Q: The target is YmcA protein, from Bacillales incertae sedis.

Target sequence: MSQVPAPEGARRFPLRSREEILAKARELADFIAQSEEVRFYQLAEQKIKANGRVSSLIAEIKRKQKEAVNAEHLGKKVYLEQVEAEIRALEAELDAIPIVQEFKAAQTEVNDLLQLITTTIANAVTDRIIEDTGGDVLSGQSGRLPPDDVAALEAALRERDRIG

Starting binder sequence: SAREIVAKLAIAQIAERLAERGTPESERLAVRLLRQLAESSDGSIHDFFLSLDVYELAKRIAENSKDPEIRREAKEAASLIFTH

A model of the two together, with the target as the first chain:
């Protein structure tokens, strides 16, 4: 049982259940799925699906990758290097096709959105911990996280958990 | 579906970050996630391109991990990726 440090005894934010938190996470996932980034990705995927040359290249790469896995299991190092070179050449052919380039650009945009969301959540949680401890645990002056933020956070958490 | 696309891209991104952290615990989790991606493949264009990245990450862990059991598990994950 953890003890919450109380700046004058009042909680600033409501306590949330696991179920409430997961419901918000599912809502966020729906918003991401409805983003322009994801829609553009799906449209690019449909264009690729309709392209016969891309389909042929994909099929050949799949065969070569299975062959590479088998060659590695059998310890055929020279043959493995040759198969891997062939895969790289096929991937270069694939990457030269404009609709594949569009698809990879769209994938990068979705990945960038996901990274931004992850960073935003991490920063928001850190900001709330600072608010709950009455500001800056090091001196009470800064909203900025100093180089020793991990040590400061650990100290604040140990203060909360002193009586377990 | 759009939800599945987002979920798989998020899982792959998490696996990459766990592998970069480099502890045995984080590497084992990364391999577990890569295995889940391999097993969930439905043969779509999305899964094909994702599988290229997943394969390269599994091979990187298999070659670089200091834990022999993790190297073995990563090799198994890599071998599964193109069997669909």

Every structure here is a computer model, and every change in binding is a model's score of that predicted interface, not a measurement. The first round makes three mutations in the binder: asparagine in place of Val6 on helix 1, valine in place of Ser44 in the loop before helix 3, and methionine in place of Phe49 on helix 3. How does it fare?

A: It is a large predicted loss, so the starting design remains the working design. Val6 had been packing against the target's Ile32, Ala33 and Val38, and Phe49 against its Ile48, Leu94, Val100, Phe103 and Lys104, while Ser44 only grazed Glu45. The model can't place the mutant with confidence, so there are no new contacts to compare. Polar asparagine probably suits that greasy patch poorly, but the three changes can't be separated.

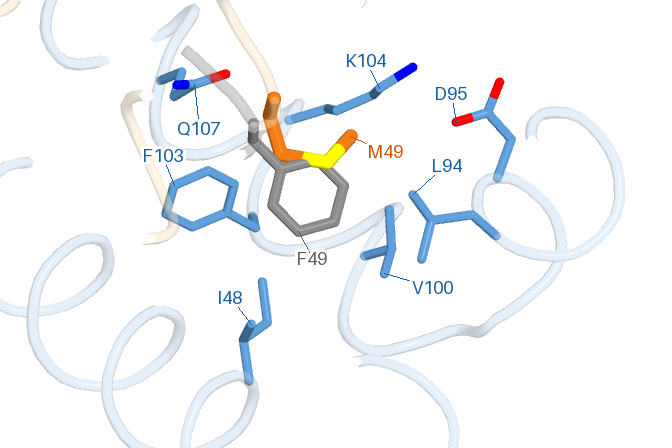
Methionine in place of Phe49, with the old side chain gray, the new one orange and the target's residues, including Leu94, Val100 and Phe103, blue. Each close-up shows one of several predicted models, with close polar atoms joined by dashes; the text follows the consensus of the predictions, so the two can differ.

Q: The next round stays on helix 1, with leucine in place of both Ala2 and Ala10. Does the extra bulk matter?

A: It is predicted to be harmful, and both alanines stay. That is not obvious from the contacts. Ala2 touches the target's Ala33, and Leu2 adds Val38 and Gln42. Leu10 has only slight contact with Leu114 and Thr118, much as Ala10 had with Leu114. Nearby, the binder's Ile5 loses its packing on the target's Gln42, a small cost that may or may not account for the result.

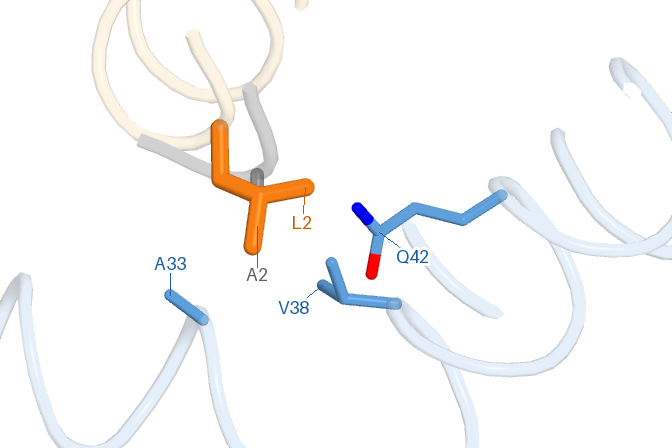
Leucine in place of Ala2, beside the target's Ala33, Val38 and Gln42.

Q: Now helix 3 takes leucine in place of Phe48 and tyrosine in place of Phe49, while helix 4 takes aspartate in place of Ala78. What happens?

A: The round brings a predicted loss and is set aside. Leu48 keeps all of Phe48's packing, on the target's Ile58, Ile61 and Lys62. Tyr49 gives up Ile48 but gains a hydrogen bond to Asp95. Ala78 had no steady contact; Asp78 packs on Val69 but sits near Glu72, another negative charge. That repulsion may contribute, though the round can't assign blame.

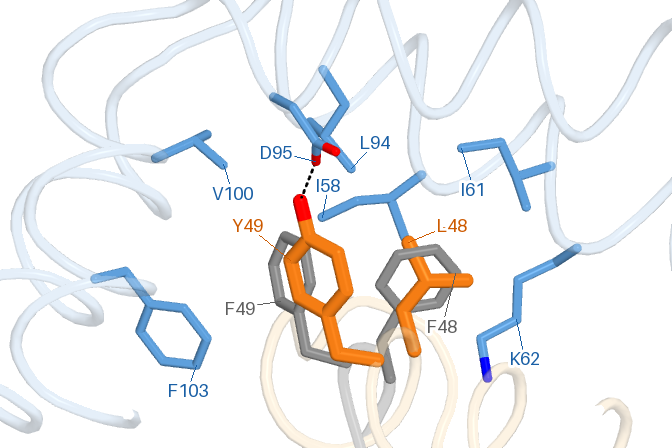
Leucine in place of Phe48 and tyrosine in place of Phe49, near the target's Ile58, Ile61, Leu94, Asp95 and Phe103.

Q: Tyrosine in place of Phe49 returns, this time with glutamine in place of Arg17 on helix 1. Is the pair any better?

A: No, it is expected to reduce affinity, and the working design is unchanged. Arg17 only brushed the target's Gln115 and Thr118, and Gln17 has no steady contact, so little is lost there. Tyr49 again trades packing on Ile48 for a hydrogen bond to Asp95. Perhaps the added hydroxyl is a poor fit for a mostly greasy pocket, though the pairing leaves that unproven.

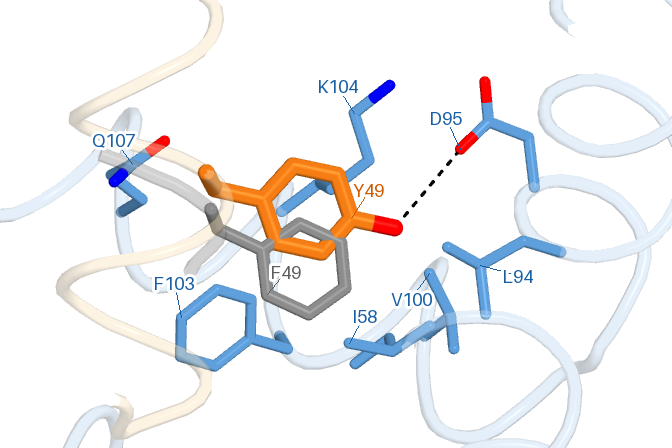
Tyrosine in place of Phe49, near the target's Leu94, Asp95, Val100, Phe103 and Lys104.

Q: The next three mutations are leucine in place of Arg17, alanine in place of Gly43 in the loop, and valine in place of Ile45 at the start of helix 3. What do they do?

A: Together they are predicted to be harmless, with no real change, so they are not carried forward. Val45 keeps every contact Ile45 had, on the target's Glu45, Ile48, Lys49 and Phe103. Residue 43 still only grazes Lys62, and Leu17 loses Arg17's faint touches. An interface this little altered fits a flat result.

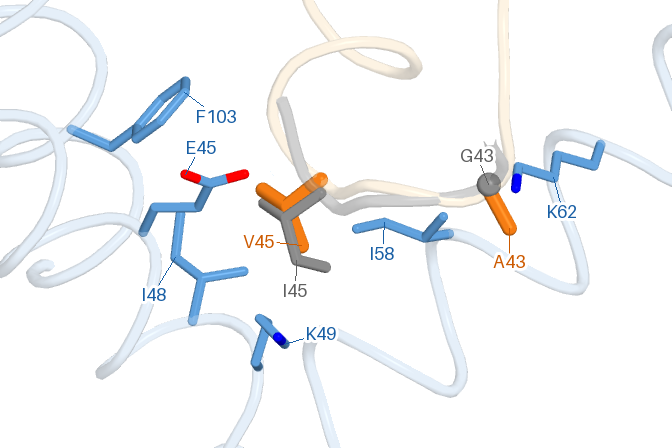
Valine in place of Ile45 and alanine in place of Gly43, near the target's Glu45, Ile48, Lys49, Lys62 and Phe103.

Q: Three more: glycine in place of Ser44, asparagine in place of His46 on helix 3, and tyrosine in place of Phe49. What is the outcome?

A: A predicted loss, and none of them is kept. His46 had packed on the target's Tyr41 and hydrogen-bonded to it, with a backbone hydrogen bond to Glu45 as well. Asn46 leaves Tyr41 and turns to Glu45 alone. Tyr49 bonds to Asp95 but no longer packs on Ile48 or Leu94. Less contact with the target's greasy and aromatic residues may explain the drop, without singling out one mutation.

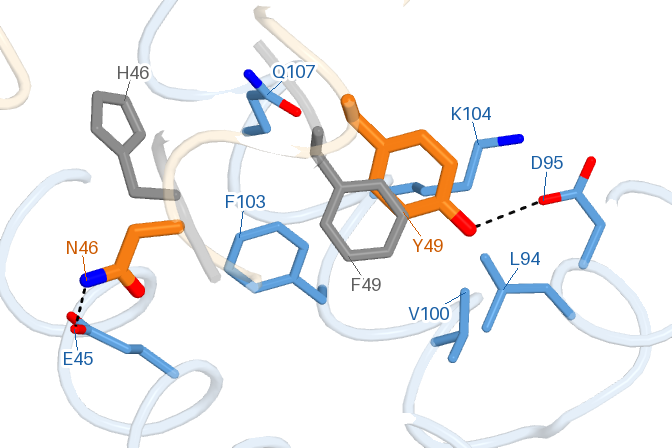
Tyrosine in place of Phe49 and asparagine in place of His46, near the target's Glu45, Leu94, Asp95, Val100 and Phe103.

Q: Back on helix 1, histidine replaces Arg3 and leucine replaces Gln13. Both old side chains are polar; are they needed?

A: The swap makes no meaningful difference in the predictions, and the working design stands. Arg3's salt bridge with the target's Asp30 becomes a hydrogen bond from His3, which also packs on Ala33. Gln13's hydrogen bond to the backbone of Asn111 gives way to Leu13 packing on Gln115. Each lost polar contact is replaced by another contact, which may be why the score holds.

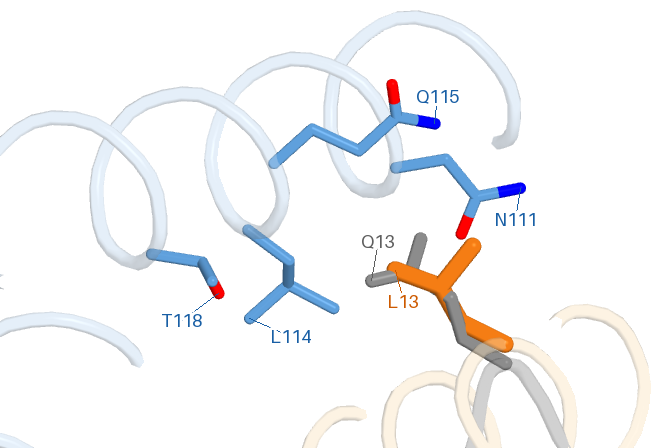
Leucine in place of Gln13, near the target's Asn111, Leu114, Gln115 and Thr118.

Q: Tyrosine in place of Phe49 is tried with methionine in place of Phe82, on helix 4. Does this combination help?

A: It is predicted to be harmful, so both phenylalanines remain. Met82 still packs on the target's Gln65, as Phe82 did. Tyr49 keeps Ile48 this time and adds Ile58, but loses Lys104 and shows no hydrogen bond to Asp95. The contact lists look nearly balanced and don't explain the loss. Still, every round with Tyr49 so far has scored worse, always with companions.

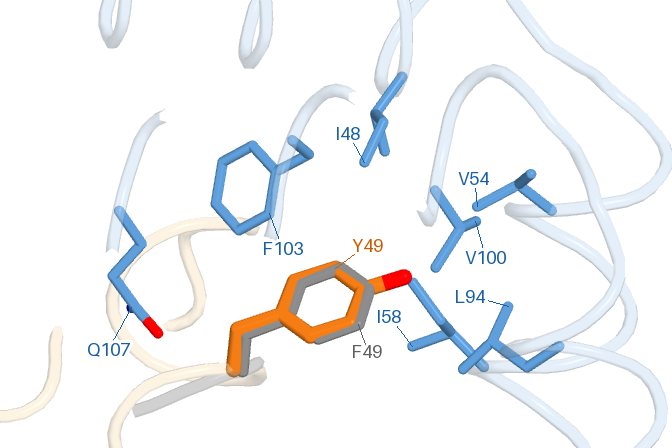
Tyrosine in place of Phe49, near the target's Ile48, Ile58, Leu94, Val100 and Phe103.

Q: Next, proline replaces Ile45 at the start of helix 3, and histidine replaces Tyr55 further along it. What do the predictions say?

A: This is a predicted gain, and both mutations join the working design. Pro45 still packs on the target's Glu45, Ile48 and Lys49, giving up only Phe103. His55 loses Tyr55's packing on Gln65. Meanwhile helix 4 engages more: Lys75 forms a salt bridge with Glu72, and Phe82 and Thr83 pack on Val69. Those new contacts may underlie the gain, but the two mutations can't be credited separately.

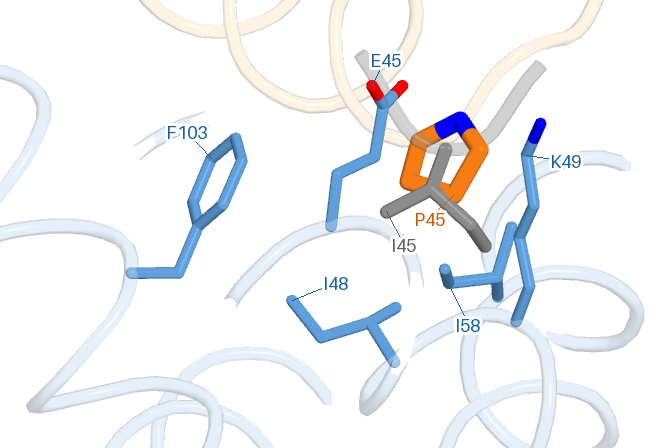
Proline in place of Ile45, near the target's Glu45, Ile48, Lys49 and Phe103.

Q: On that new background come methionine in place of Phe49, serine in place of Asp53, also on helix 3, and tyrosine in place of Phe82. Do they improve it?

A: No change to speak of, so the working design keeps its residues. Met49 holds the target's Leu94 and Phe103 but drops Val100 and Lys104. Ser53 loses a faint touch on Gln107. Tyr82 packs on Gln65 and Val69 just as Phe82 did, and the binder's Ser79 newly reaches Val69. Methionine's flexible, greasy chain may partly stand in for phenylalanine here.

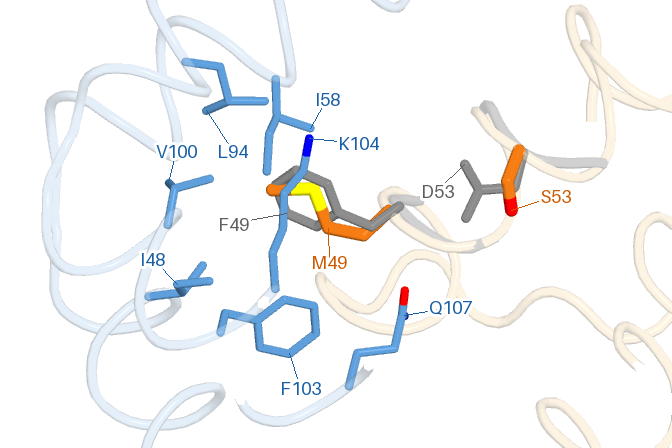
Methionine in place of Phe49 and serine in place of Asp53, near the target's Leu94, Val100, Phe103, Lys104 and Gln107.

Q: Glycine in place of Ala2 and methionine in place of His46 come next. What is their effect?

A: The pair is predicted to be neutral and is not adopted. Gly2 only skims the target's Ala33, Val38 and Gln42. Met46 gives up the side-chain hydrogen bond to Tyr41 but keeps packing on it, along with the backbone hydrogen bond to Glu45. Val6 now packs on Ala33 and Leu9 on Tyr41, while Lys75 loses its salt bridge with Glu72. These gains and losses may cancel.

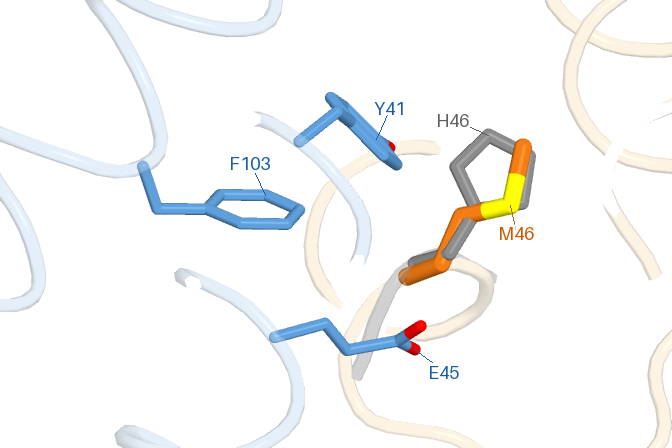
Methionine in place of His46, near the target's Tyr41, Glu45 and Phe103.

Q: Two arginines on helix 1 change: histidine in place of Arg17 and serine in place of Arg21. Does losing that charge matter?

A: Apparently not: the score barely moves, and the arginines stay in the working design. Arg21 made a salt bridge with the target's Asp161, and Ser21 makes no steady contact. His17 merely grazes Gln115, where Arg17 had nothing steady. The lost salt bridge may simply be worth little in this model.

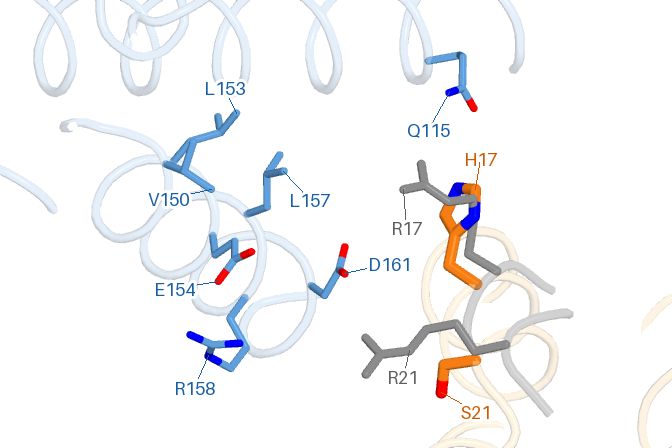
Histidine in place of Arg17 and serine in place of Arg21, near the target's Gln115, Leu157 and Asp161.

Q: Now isoleucine replaces Leu34 on helix 2, methionine replaces His46 again, and tryptophan replaces Phe82. How does the trio do?

A: It is expected to enhance affinity, and all three mutations are carried forward. Residue 34 has no steady target contact before or after. Met46 keeps its packing on the target's Tyr41 and its backbone hydrogen bond to Glu45. Trp82 packs on Gln65, though no longer on Val69. Val6 gains Ala33 and Leu9 gains Tyr41, but both also did so in the neutral round with Met46. New here is a hydrogen bond from Asp53 to Gln107. The contacts don't show which mutation matters most.

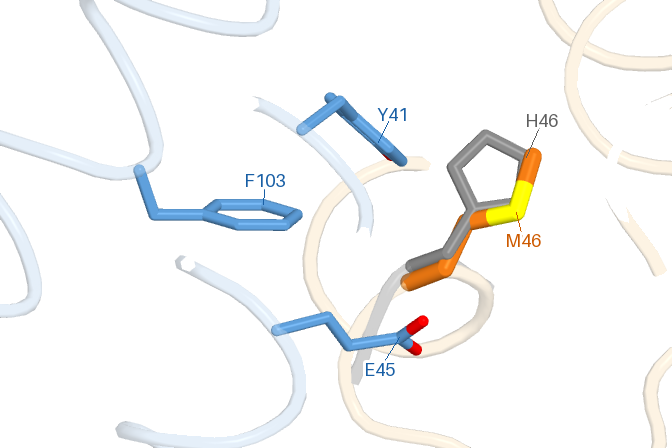
Methionine in place of His46, near the target's Tyr41, Glu45 and Phe103.

Q: With that as the working design, glycine replaces Ala2 and arginine replaces Lys59 on helix 3. Any movement?

A: None worth noting, so neither is kept. Gly2 again has only light contact with the target's Ala33, Val38 and Gln42. Arg59 gains a salt bridge with Glu72, where Lys59 had no steady contact. Swapping one positive charge for another is a mild change, in keeping with the flat result.

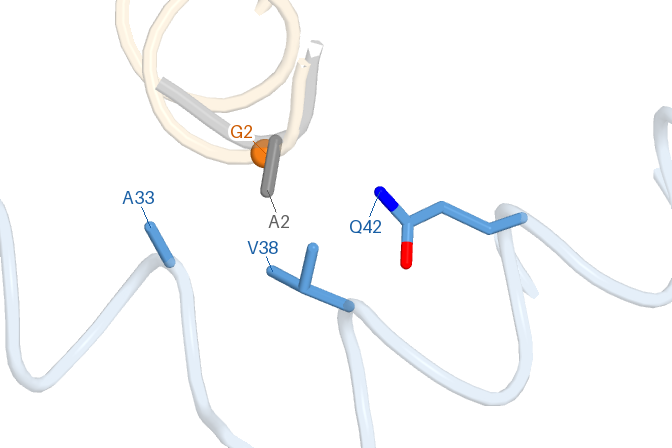
Glycine in place of Ala2, near the target's Ala33, Val38 and Gln42.

Q: The same two mutations return with a third, alanine in place of Ser79 on helix 4. Does the addition tip the balance?

A: It doesn't; the prediction is again level, and the working design is retained. Ala79 packs on the target's Val69 just as Ser79 did, so the serine hydroxyl seems dispensable. Arg59 now pairs with Glu84 instead of Glu72, and Gly2 behaves as before.

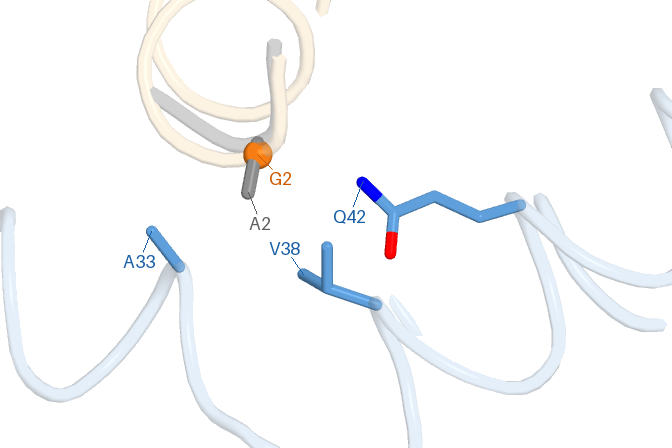
Glycine in place of Ala2, near the target's Ala33, Val38 and Gln42.

Q: The next round puts alanine in place of Gln13, glutamate in place of Trp82, and serine in place of Thr83. What follows?

A: A large predicted loss, and all three are rejected. Glu82 leaves the target's Gln65 for Val69 and lies close to Glu72, so like charges probably repel. Ser83 only grazes Val69, which Thr83 had packed against, and Ser79 loses Val69 too. Ala13 makes no steady contact, ending Gln13's hydrogen bond to the backbone of Asn111. The damage is shared among three mutations.

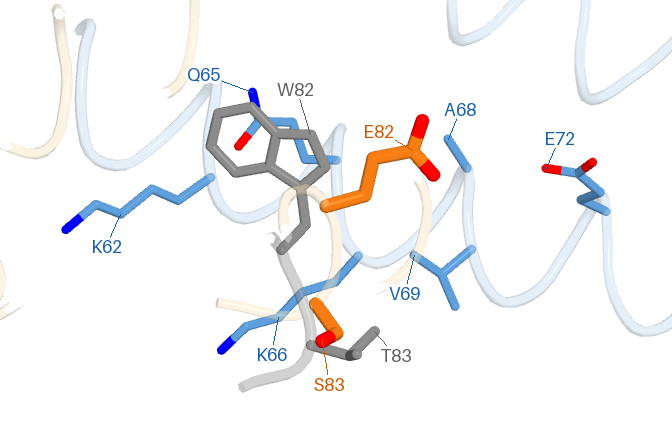
Glutamate in place of Trp82 and serine in place of Thr83, near the target's Gln65, Lys66, Val69 and Glu72.

Q: Larger aromatics now go into the middle of the interface: phenylalanine in place of Val6 and tryptophan in place of Phe49. Do they fit?

A: The predictions say they are seriously harmful, and the originals remain. Phe6 holds the target's Ile32 but exchanges Ala33 for Leu114. Trp49 keeps Leu94, Val100 and Phe103 while losing Ile48 and Lys104. Arg3's salt bridge with Asp30 also disappears. Too much bulk is a likely reason, at one position or both.

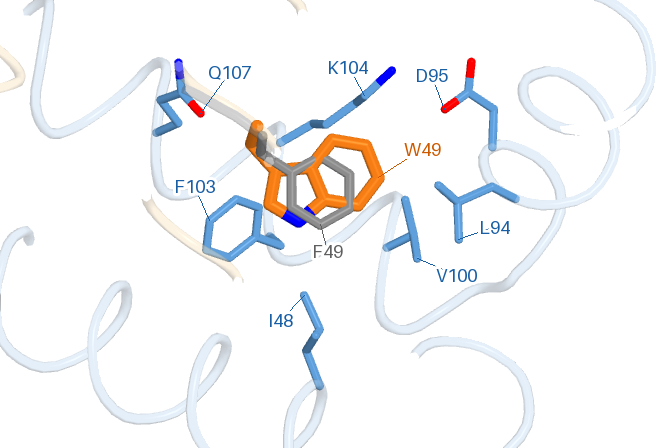
Tryptophan in place of Phe49, near the target's Ile48, Leu94, Val100, Phe103 and Lys104.

Q: Helix 1 then takes glutamate in place of Ile5 and phenylalanine in place of Leu9. What is the result?

A: Another large predicted loss, and the working design doesn't change. Ile5 had packed on the target's Tyr41 and Gln42; Glu5 loses both and sits near Glu45, with the same charge. Phe9 keeps Leu9's contacts with Tyr41, Gln107 and Val110 and adds Asn111. The charge at position 5 is the likelier culprit, though the pair was never split.

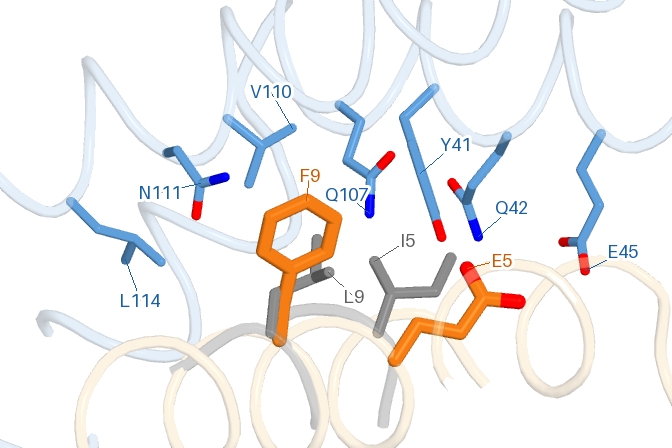
Phenylalanine in place of Leu9 and glutamate in place of Ile5, near the target's Tyr41, Gln42, Glu45, Gln107 and Val110.

Q: Which design comes out best overall, and what does this target want from a binder?

A: The best is the working design with Ile34, Pro45, Met46, His55 and Trp82. It is predicted to be far better than the start, with a confidently modelled interface.

Final binder sequence: SAREIVAKLAIAQIAERLAERGTPESERLAVRLIRQLAESSDGSPMDFFLSLDVHELAKRIAENSKDPEIRREAKEAASLIWTH

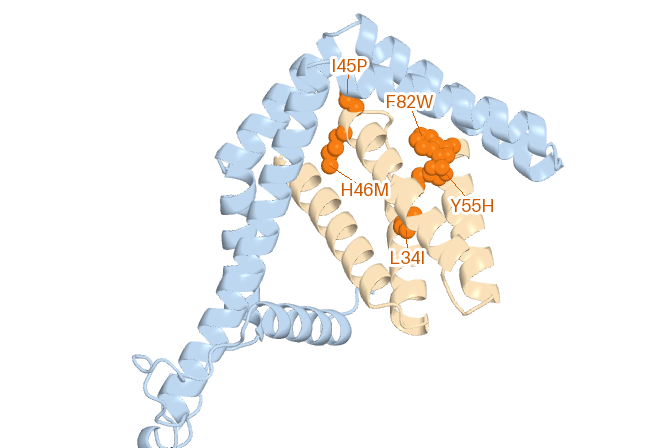
The whole final complex, target pale blue and binder pale orange, with the side chains that differ from the start as orange spheres.

The predictions favor a greasy face on helix 1. Ile5, Val6 and Leu9 lie against the target's Ile32, Ala33, Tyr41 and Val110, and rounds that put asparagine or phenylalanine at 6, or glutamate at 5, fell far behind. On helix 3, Phe48 and Phe49 fill the area around the target's Ile58, Leu94, Val100 and Phe103. Position 49 favors phenylalanine: tyrosine lost in all four of its rounds, tryptophan lost badly in its one, and methionine was level once and far worse once, always alongside other mutations.

Proline at 45 and methionine at 46 appear in the winning combinations, but neither is proven alone. At 82, near the target's Gln65 and Val69, a large aromatic side chain looks suitable, while negative charge near Glu72 is best avoided. The edges are more forgiving: changes at Arg17, Arg21 and Lys59 were mostly neutral, and the one losing round among them also carried Tyr49. Whether any of these designs binds in reality remains unknown.